# Side-chain substitutions in a minibinder against TsaE

The binder covers a patch of short helices and adjoining loops on the tRNA threonylcarbamoyladenosine biosynthesis protein TsaE from unclassified Candidatus Rokubacteria. Leucine, methionine and proline side chains make much of this surface nonpolar, with charged residues among them.

Target sequence: MVATAVEIVSPSAESTEAAGERLGATLGPGAVVALTGELGAGKTCFVQGLVRGLGATVRATSPTFVLVNQYSGRVPIHHVDAYRTDSMTELLDLGLLEMVGGEGVTVIEWADKLTPLLPPDAVHVHIAGVGDEPRTITIRS

Starting minibinder, 89 residues: MNLDLDIAQFMAVKDKNGKDRYLALARDKESKKYVLFLIVDGKANILGVLDSKKDAVKKIKEDGFDVYFSEEENKVMGEIREIIRRQYN

Modelled complex:
Amino acid sequence: MVATAVEIVSPSAESTEAAGERLGATLGPGAVVALTGELGAGKTCFVQGLVRGLGATVRATSPTFVLVNQYSGRVPIHHVDAYRTDSMTELLDLGLLEMVGGEGVTVIEWADKLTPLLPPDAVHVHIAGVGDEPRTITIRS
Amino acid sequence: MNLDLDIAQFMAVKDKNGKDRYLALARDKESKKYVLFLIVDGKANILGVLDSKKDAVKKIKEDGFDVYFSEEENKVMGEIREIIRRQYN
């Protein structure tokens, strides 16, 4: 088994964003990034880097209330936040099945709620830590 | 019947009788069609062969399934993949 796990200690929001950017630079069409961590851990900060690493010129914003934001980089980018919805049907109606495994890159915050929908080759990113403490970012491929 | 399937997505559902089930969505590599499976008692049953994932969502709704959030472990999904592969591959 060749499981790749990378652990990054991030002392700042800039470092967290930079980690996201490095990952984004490696991703291609159809990639899925499953992002987990406590509220305030820096998931959206990581996504801001990720979207920039994918070549987008607009800055990512939290899709918590709209559920899905779209950006354009090298490929379409689907930024999903599953935190606040209680309706799986609503996510399916927004095209979640089509996004996952399609031509773009899909990054999903709070992805543990959606584990059965994730492809086996999804990249899993976990951000541990809150407040003023450094973050530990674990990336499993 | 033998299908060359790429089995990628699973959904936890309640059926119209209120029982907890799993659906699996696979793509047949030869035909490029999607095959929607219902898992009942360790067996995979074909609910439909569909042209798109959008059509699969429509079929799920038309058949009365309520899809709900699940954090179910990858072990269960692996077991379902094996069931489908044994029956159809």

All structures and outcomes here are computed predictions, and real binding may behave differently.

In the starting model, the binder's first strand lies against target Leu97, Pro116 and Leu117, with a backbone hydrogen bond joining binder Phe10 to Pro116. Its first helix faces the target between Leu92 and Val100, and a following loop places Phe69 among target Met88, Leu91, Lys113 and Leu114. Each trial alters the incumbent, the best design so far, and is compared with it.

## Trial 1: Asp6→Glu

Asp6→Glu leaves the ranking essentially unchanged. Neither acid makes a steady contact with the target from this binder loop, so the extra methylene group appears to matter little. The starting design remains the incumbent.

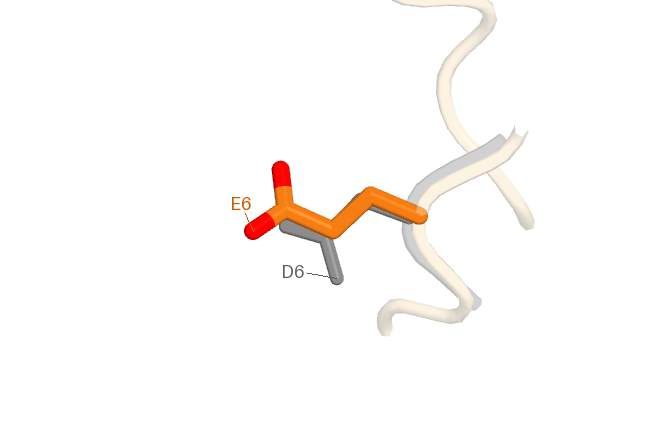
Binder Asp6→Glu, with the old side chain gray and the new one orange; target residues, blue in close-ups, are too distant to appear here. Throughout, dashed lines are the polar contacts of just the one model drawn; only those that persist from model to model count as bonds in the text.

## Trial 2: Met11→Leu and Glu73→Leu

Together, Met11→Leu and Glu73→Leu rank better, and both are carried forward. On the binder's first strand, Leu11 keeps methionine's contact with target Leu117 but gives up Leu97. In the second helix, where Glu73 has no steady partner, Leu73 rests against target Pro116, as does its neighbour Asn74. Binder Gln9 gains a hydrogen bond to the backbone of target Leu117, while Ser70 loses its backbone bond to target Lys113 and its contact with Pro116. Binder Glu71 no longer sits near the like charge of target Asp112.

Covering the nonpolar proline ring with leucine plausibly helps, but the paired substitutions cannot be credited separately.

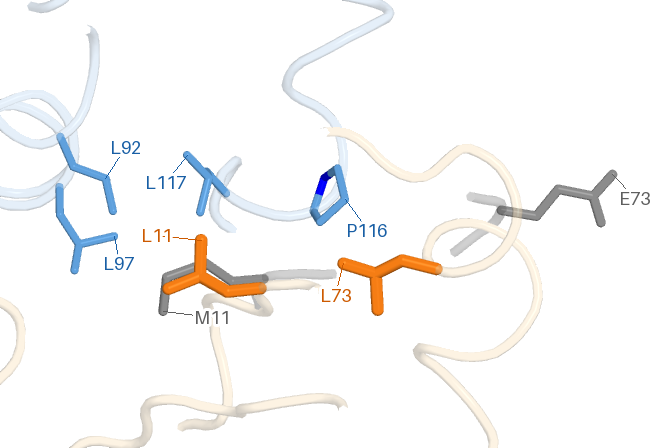
Binder Met11→Leu and Glu73→Leu with target Leu92, Leu97, Pro116 and Leu117.

## Trial 3: Gln9→Tyr and Asn74→Pro

The modelled interaction gets much weaker with Gln9→Tyr and Asn74→Pro. Tyr9 still lies against target Leu97 and Leu117 but lacks glutamine's hydrogen bond to the Leu117 backbone, and binder Leu25 and Val57 lose touch with Leu97. Pro74 retains the contact with target Pro116, although proline, having no amide hydrogen, may unsettle the binder's second helix. Either change could be responsible, and neither is kept.

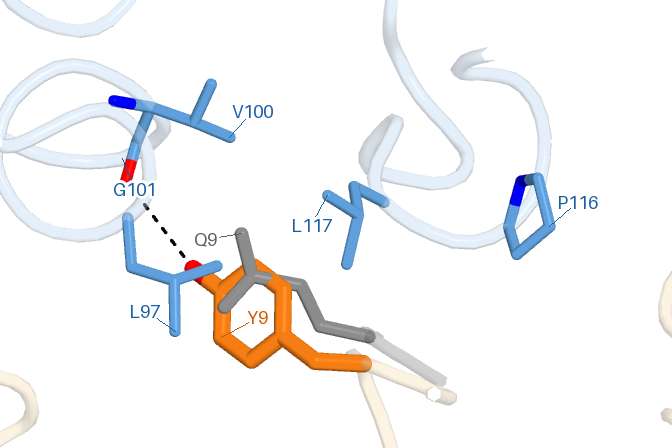
Binder Gln9→Tyr with target Leu97, Val100, Pro116 and Leu117.

## Trial 4: Val67→Pro and Met77→Tyr

The calculation favors Val67→Pro with Met77→Tyr, and this variant becomes the incumbent. In the binder loop, Pro67 preserves valine's contacts with target Met88 and Leu92 but not Thr89. In the second helix, Tyr77 covers target Thr115 as well as Pro116, where methionine reaches only the latter. Proline may stiffen the loop, and the aromatic ring offers a broader packing surface, though their contributions are not separated.

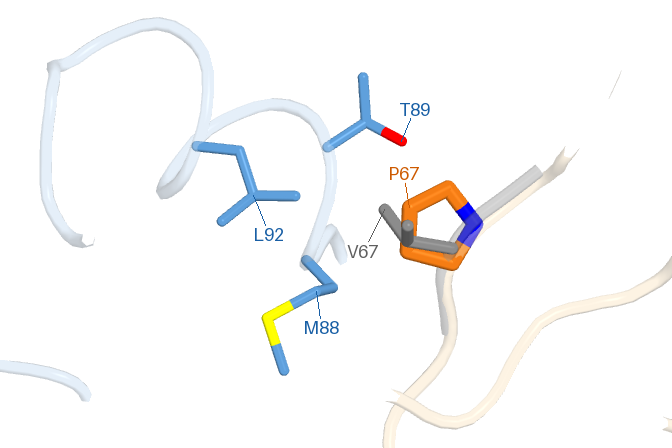
Binder Val67→Pro beside target Met88, Thr89 and Leu92.

## Trial 5: Gln9→Phe

On its own, Gln9→Phe ranks far worse and is discarded. The ring stays against target Leu97 and Leu117 but cannot form glutamine's hydrogen bond to the Leu117 backbone. Nearby packing also suffers, as binder Leu11 parts from Leu117 and Val57 from Leu97. As with tyrosine in trial 3, a bulky ring seems a poor replacement for a slender polar side chain, even between leucines.

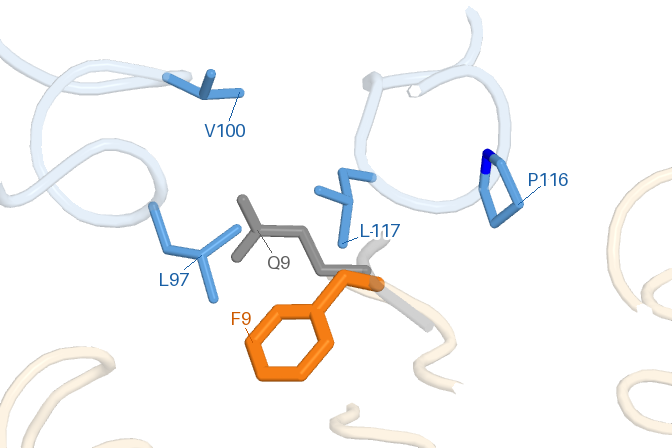
Binder Gln9→Phe with target Leu97, Val100, Pro116 and Leu117.

## Trial 6: Leu73→Ser

Leu73→Ser is disfavored by the calculation, so leucine stays. The small polar serine has no steady target contact, and binder Asn74 also loses its hold on target Pro116. This isolated change suggests that leucine's nonpolar reach helps seat the second helix on the proline.

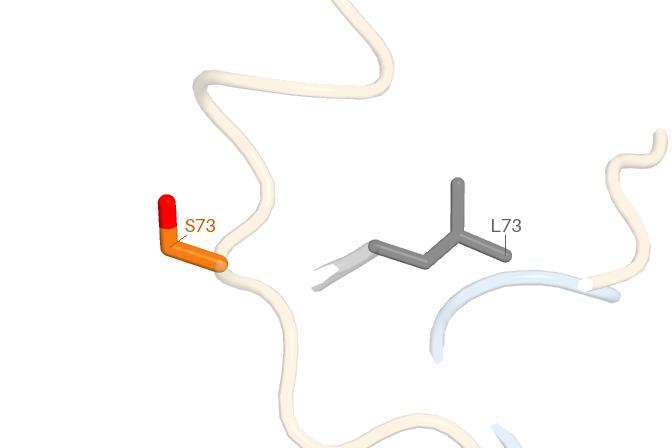
Binder Leu73→Ser, with the old binder laid onto the new pose and no target residue near enough to draw.

## Trial 7: Lys53→Ile

With Lys53→Ile the modelled interaction gets weaker, and the incumbent stands. From the binder's first helix, lysine lies along target Leu97 and Glu98 and hydrogen-bonds to the backbone of Leu97 and Val100. Isoleucine keeps the packing and adds target Gly101, but its side chain donates no hydrogen bonds. Binder Gln9 also switches its bond from the backbone of target Leu117 to that of Leu97. The added packing apparently fails to compensate for the lost amino group.

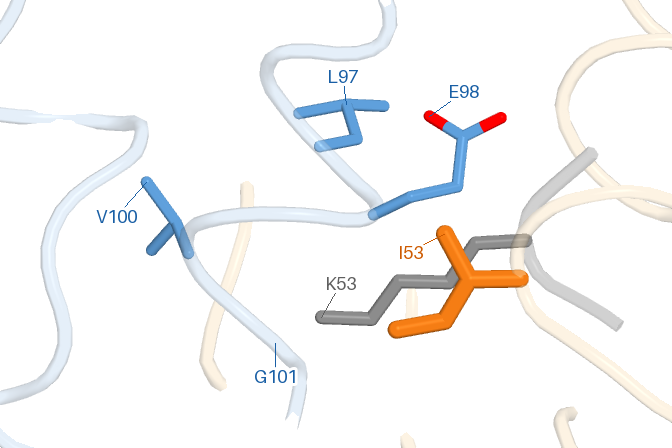
Binder Lys53→Ile with target Leu97, Glu98, Val100 and Gly101.

## Trial 8: Val57→Asp and Phe69→Trp

Combining Val57→Asp with Phe69→Trp ranks far worse, and both are dropped. The variant cannot be placed reliably on the target, so its contacts are unknown. In the incumbent, Val57 in the first helix touches target Leu97, and Phe69 occupies a site formed by target Thr85 to Met88, Leu91, Lys113 and Leu114. A charge beside leucine or an oversized ring in that site could each be disruptive.

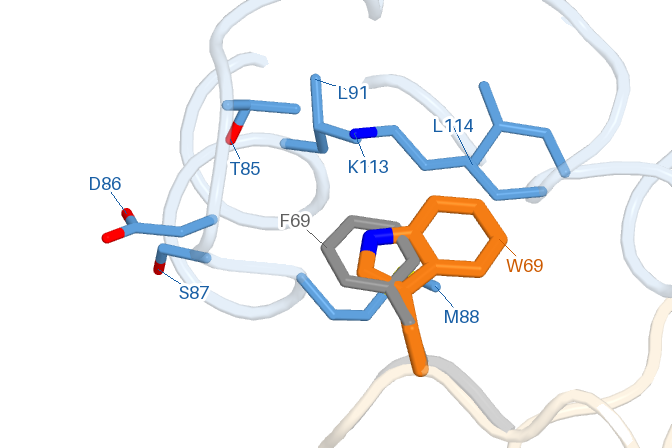
Binder Phe69→Trp, with the variant laid onto the earlier design's pose, among target Met88, Leu91, Lys113 and Leu114.

## Trial 9: Lys54→Pro and Asn74→Gln

The pair Lys54→Pro and Asn74→Gln is strongly disfavored by the calculation and is not retained. Locally little is lost: Pro54, in the first helix, meets target Glu98, which lysine only grazes, and Gln74 still touches target Pro116. The losses appear on the binder's first strand, where Gln9 separates from target Leu117 and Phe10 loses its backbone hydrogen bond to Pro116. A new bond from binder Tyr77 to the Pro116 backbone seems insufficient to offset this. Which substitution disturbs the strand is unresolved.

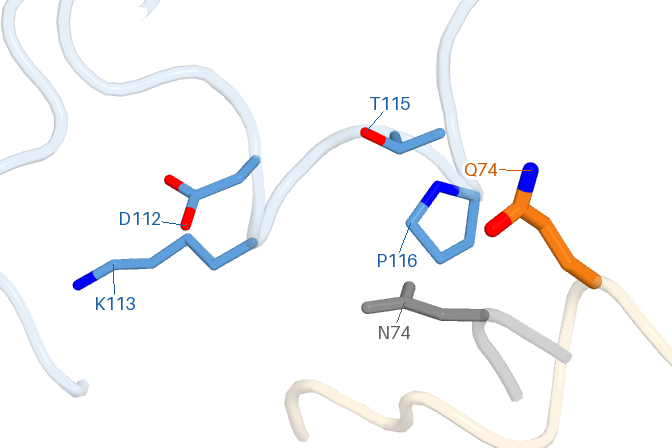
Binder Asn74→Gln with target Asp112, Lys113, Thr115 and Pro116.

## Trial 10: Gln9→Asn

Gln9→Asn ranks about level with the incumbent, which keeps its glutamine. The shorter amide gives up packing against target Leu117 but still hydrogen-bonds to its backbone and touches Leu97. Set beside phenylalanine in trial 5, this suggests that the polar bond matters more here than the extent of nonpolar contact.

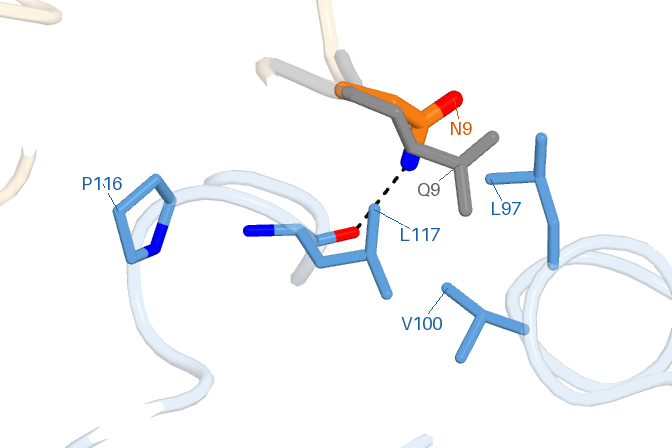
Binder Gln9→Asn with target Leu97, Val100, Pro116 and Leu117.

## Trial 11: Ile7→Tyr

Ile7→Tyr makes the modelled interaction much stronger and is carried forward. Isoleucine in this binder loop has no steady partner, whereas tyrosine lies along target Pro119, Pro120 and Asp121 and hydrogen-bonds to the aspartate. Aromatic rings pair well with proline rings, and a hydroxyl suits a carboxylate. The gain probably comes from extending the interface onto this target loop while preserving the existing contacts.

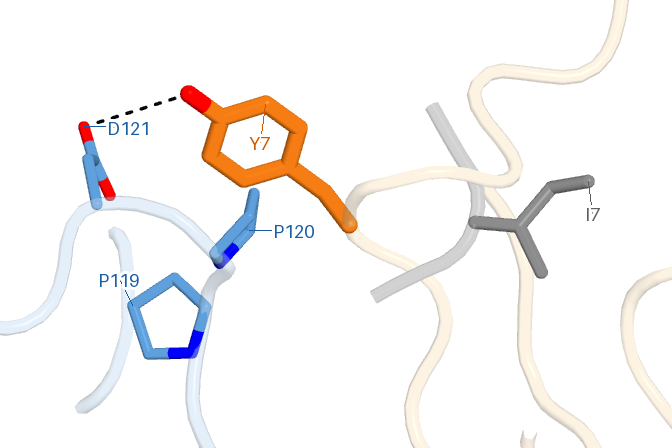
Binder Ile7→Tyr beside target Pro119, Pro120 and Asp121.

## Trial 12: Phe69→Arg and Leu73→Met

The variant carrying Phe69→Arg and Leu73→Met ranks far worse and is set aside. Arg69 hydrogen-bonds to the backbone of target Ala82, Thr85 and Trp110 and still touches Met88 and Lys113, but it abandons other partners of phenylalanine, including Leu91 and Leu114. Binder Leu11 also loses target Met88. Since Met73 keeps leucine's contact with target Pro116, the loss of aromatic packing at position 69 is the likelier cause, although it is not isolated.

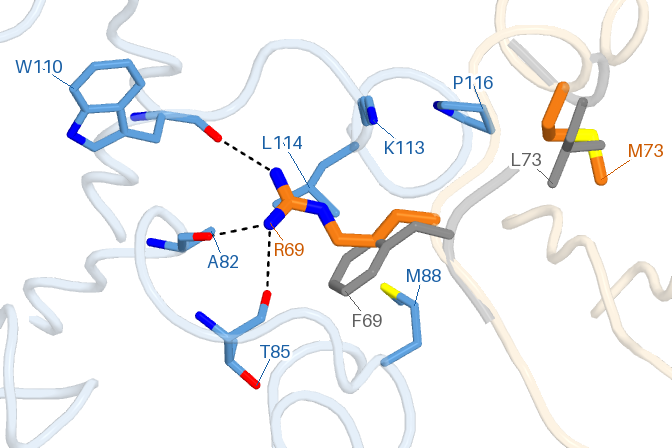
Binder Phe69→Arg and Leu73→Met with target Ala82, Thr85, Met88, Trp110, Lys113, Leu114 and Pro116.

## Trial 13: Tyr7→Arg

The calculation is largely indifferent to Tyr7→Arg, and tyrosine stays. Arginine replaces the packing along target Pro119 to Asp121, and the hydrogen bond, with a salt bridge to Asp121. Two quite different side chains thus fare similarly, perhaps because both are long enough to engage the aspartate.

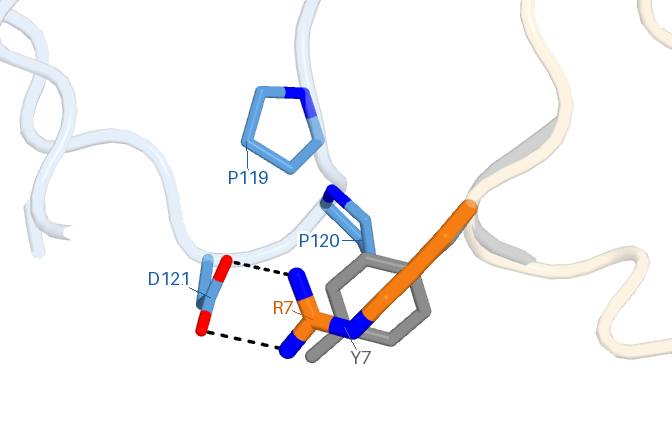
Binder Tyr7→Arg beside target Pro119, Pro120 and Asp121.

## Trial 14: Leu73→Trp

Leu73→Trp greatly weakens the modelled interaction and is rejected. Despite its size, tryptophan makes no steady target contact. Leucine's contact with target Pro116 disappears along with the packing of binder Phe10 and Asn74 against it, and Tyr77 leaves target Thr115. Together with the serine variant, this points to a need for a nonpolar side chain of moderate size.

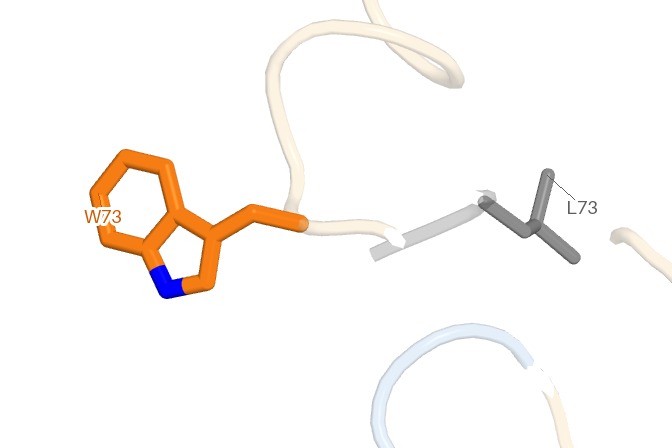
Binder Leu73→Trp, with the old binder laid onto the new pose and no target residue within drawing range.

## Trial 15: Leu11→Trp

Leu11→Trp ranks worse, leaving the incumbent in place. In the incumbent's model, Leu11 sits among target Met88, Leu92 and Leu117. Tryptophan keeps both leucines and exchanges Met88 for Leu97. The larger ring may fit this nonpolar patch less well, but the contacts alone do not clearly explain the decline.

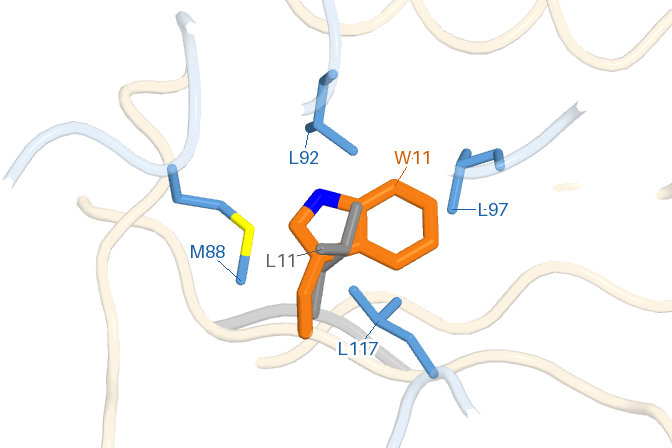
Binder Leu11→Trp among target Met88, Leu92, Leu97 and Leu117.

## Trial 16: Asp6→Glu and Lys54→Leu

The calculation disfavors Asp6→Glu combined with Lys54→Leu, and neither is adopted. Glu6 loses aspartate's glancing contact with target Pro120, while Leu54, like lysine, only brushes target Glu98. Such small differences do not account for the result. Asp6→Glu is neutral in trial 1, so removing a positive charge near Glu98 may be the cost, although that earlier comparison uses a different background.

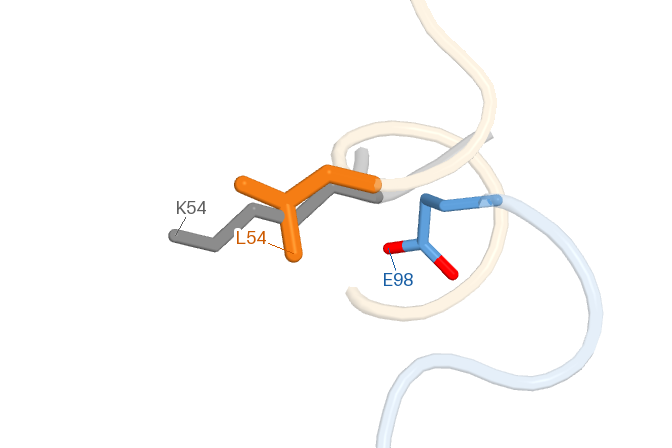
Binder Lys54→Leu near target Glu98.

## Trial 17: Tyr7→Asn and Gln9→Arg

A much weaker modelled interaction follows Tyr7→Asn and Gln9→Arg, so the incumbent is unchanged. Asn7 only skims target Pro119 and Pro120 and no longer reaches Asp121. Arg9 keeps the hydrogen bond to the backbone of target Leu117 and extends to Leu118 and Pro119, while binder Phe10 loses its packing against target Pro116. Losing tyrosine's contacts is a plausible cause, given trial 11, but arginine's bulk may contribute.

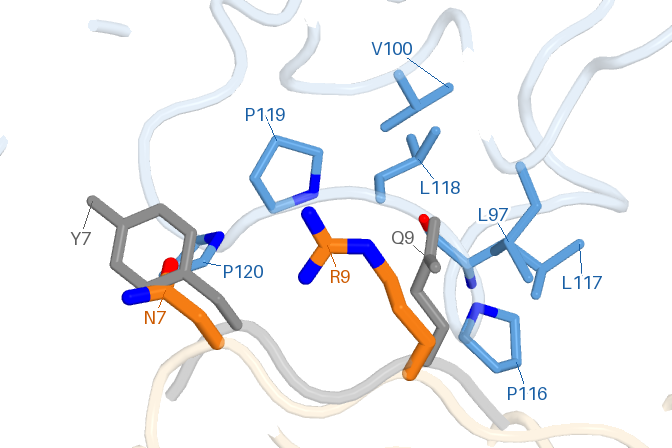
Binder Tyr7→Asn and Gln9→Arg with target Leu97, Val100 and Pro116 to Pro120.

## Trial 18: Leu11→Tyr and Phe69→Gln

Leu11→Tyr with Phe69→Gln ranks far worse and is not kept. The prediction yields no dependable arrangement of the complex from which to read new contacts. Both original side chains lie against target Met88 and nearby leucines, so adding polar groups at both positions may undermine a shared hydrophobic core.

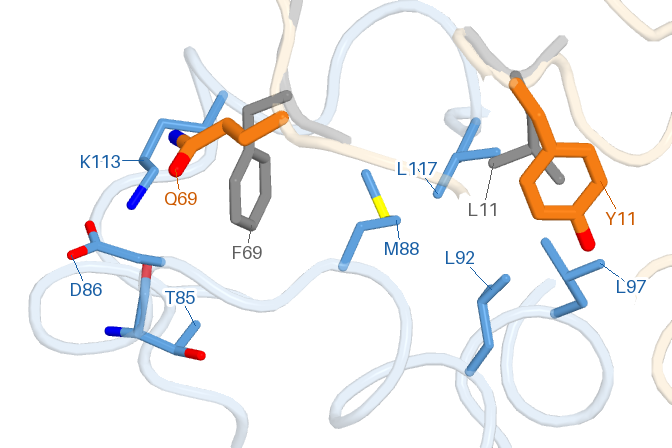
Binder Leu11→Tyr and Phe69→Gln, with the variant laid onto the earlier design's pose, near target Met88, Leu92, Leu97, Lys113 and Leu117.

## The resulting design: Ile7→Tyr, Met11→Leu, Val67→Pro, Glu73→Leu and Met77→Tyr

The best design overall is that of trial 11, which also carries the substitutions of trials 2 and 4. It ranks far better than the start, and its interface is predicted with confidence.

Final sequence: MNLDLDYAQFLAVKDKNGKDRYLALARDKESKKYVLFLIVDGKANILGVLDSKKDAVKKIKEDGFDPYFSEELNKVYGEIREIIRRQYN

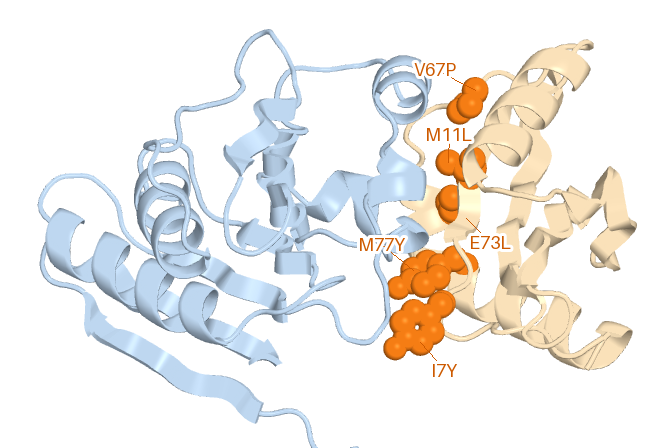
The whole final complex, with the target pale blue, the binder pale orange and the side chains that differ from the start as orange spheres.

The predictions favor a binder that covers the target's nonpolar surface with closely fitted side chains. Binder Leu11, Pro67 and Phe69 surround target Met88 and its neighbouring leucines, while Phe10, Leu73, Asn74 and Tyr77 gather around target Pro116. Leucine is preferred to serine or tryptophan at position 73, and to tryptophan at position 11. Support for Pro67, Phe69 and Tyr77 comes only from paired substitutions.

Around this packing, the predictions favor polar groups that reach specific partners: a glutamine or asparagine amide at position 9 for the backbone of target Leu117, lysine at 53 for the backbone of target Leu97 and Val100, and tyrosine or arginine at 7 for target Asp121. Binder Phe10's backbone bond and Lys61's salt bridge to target Asp93 are also present, though neither position is varied. The changes to avoid, on these calculations, are aromatic rings at position 9, loss of the hydrogen-bond donor at 53, excess bulk at 11 or 73, a small polar residue at 73 and, less certainly, polar or larger replacements for Phe69 and prolines in the helices at 54 or 74.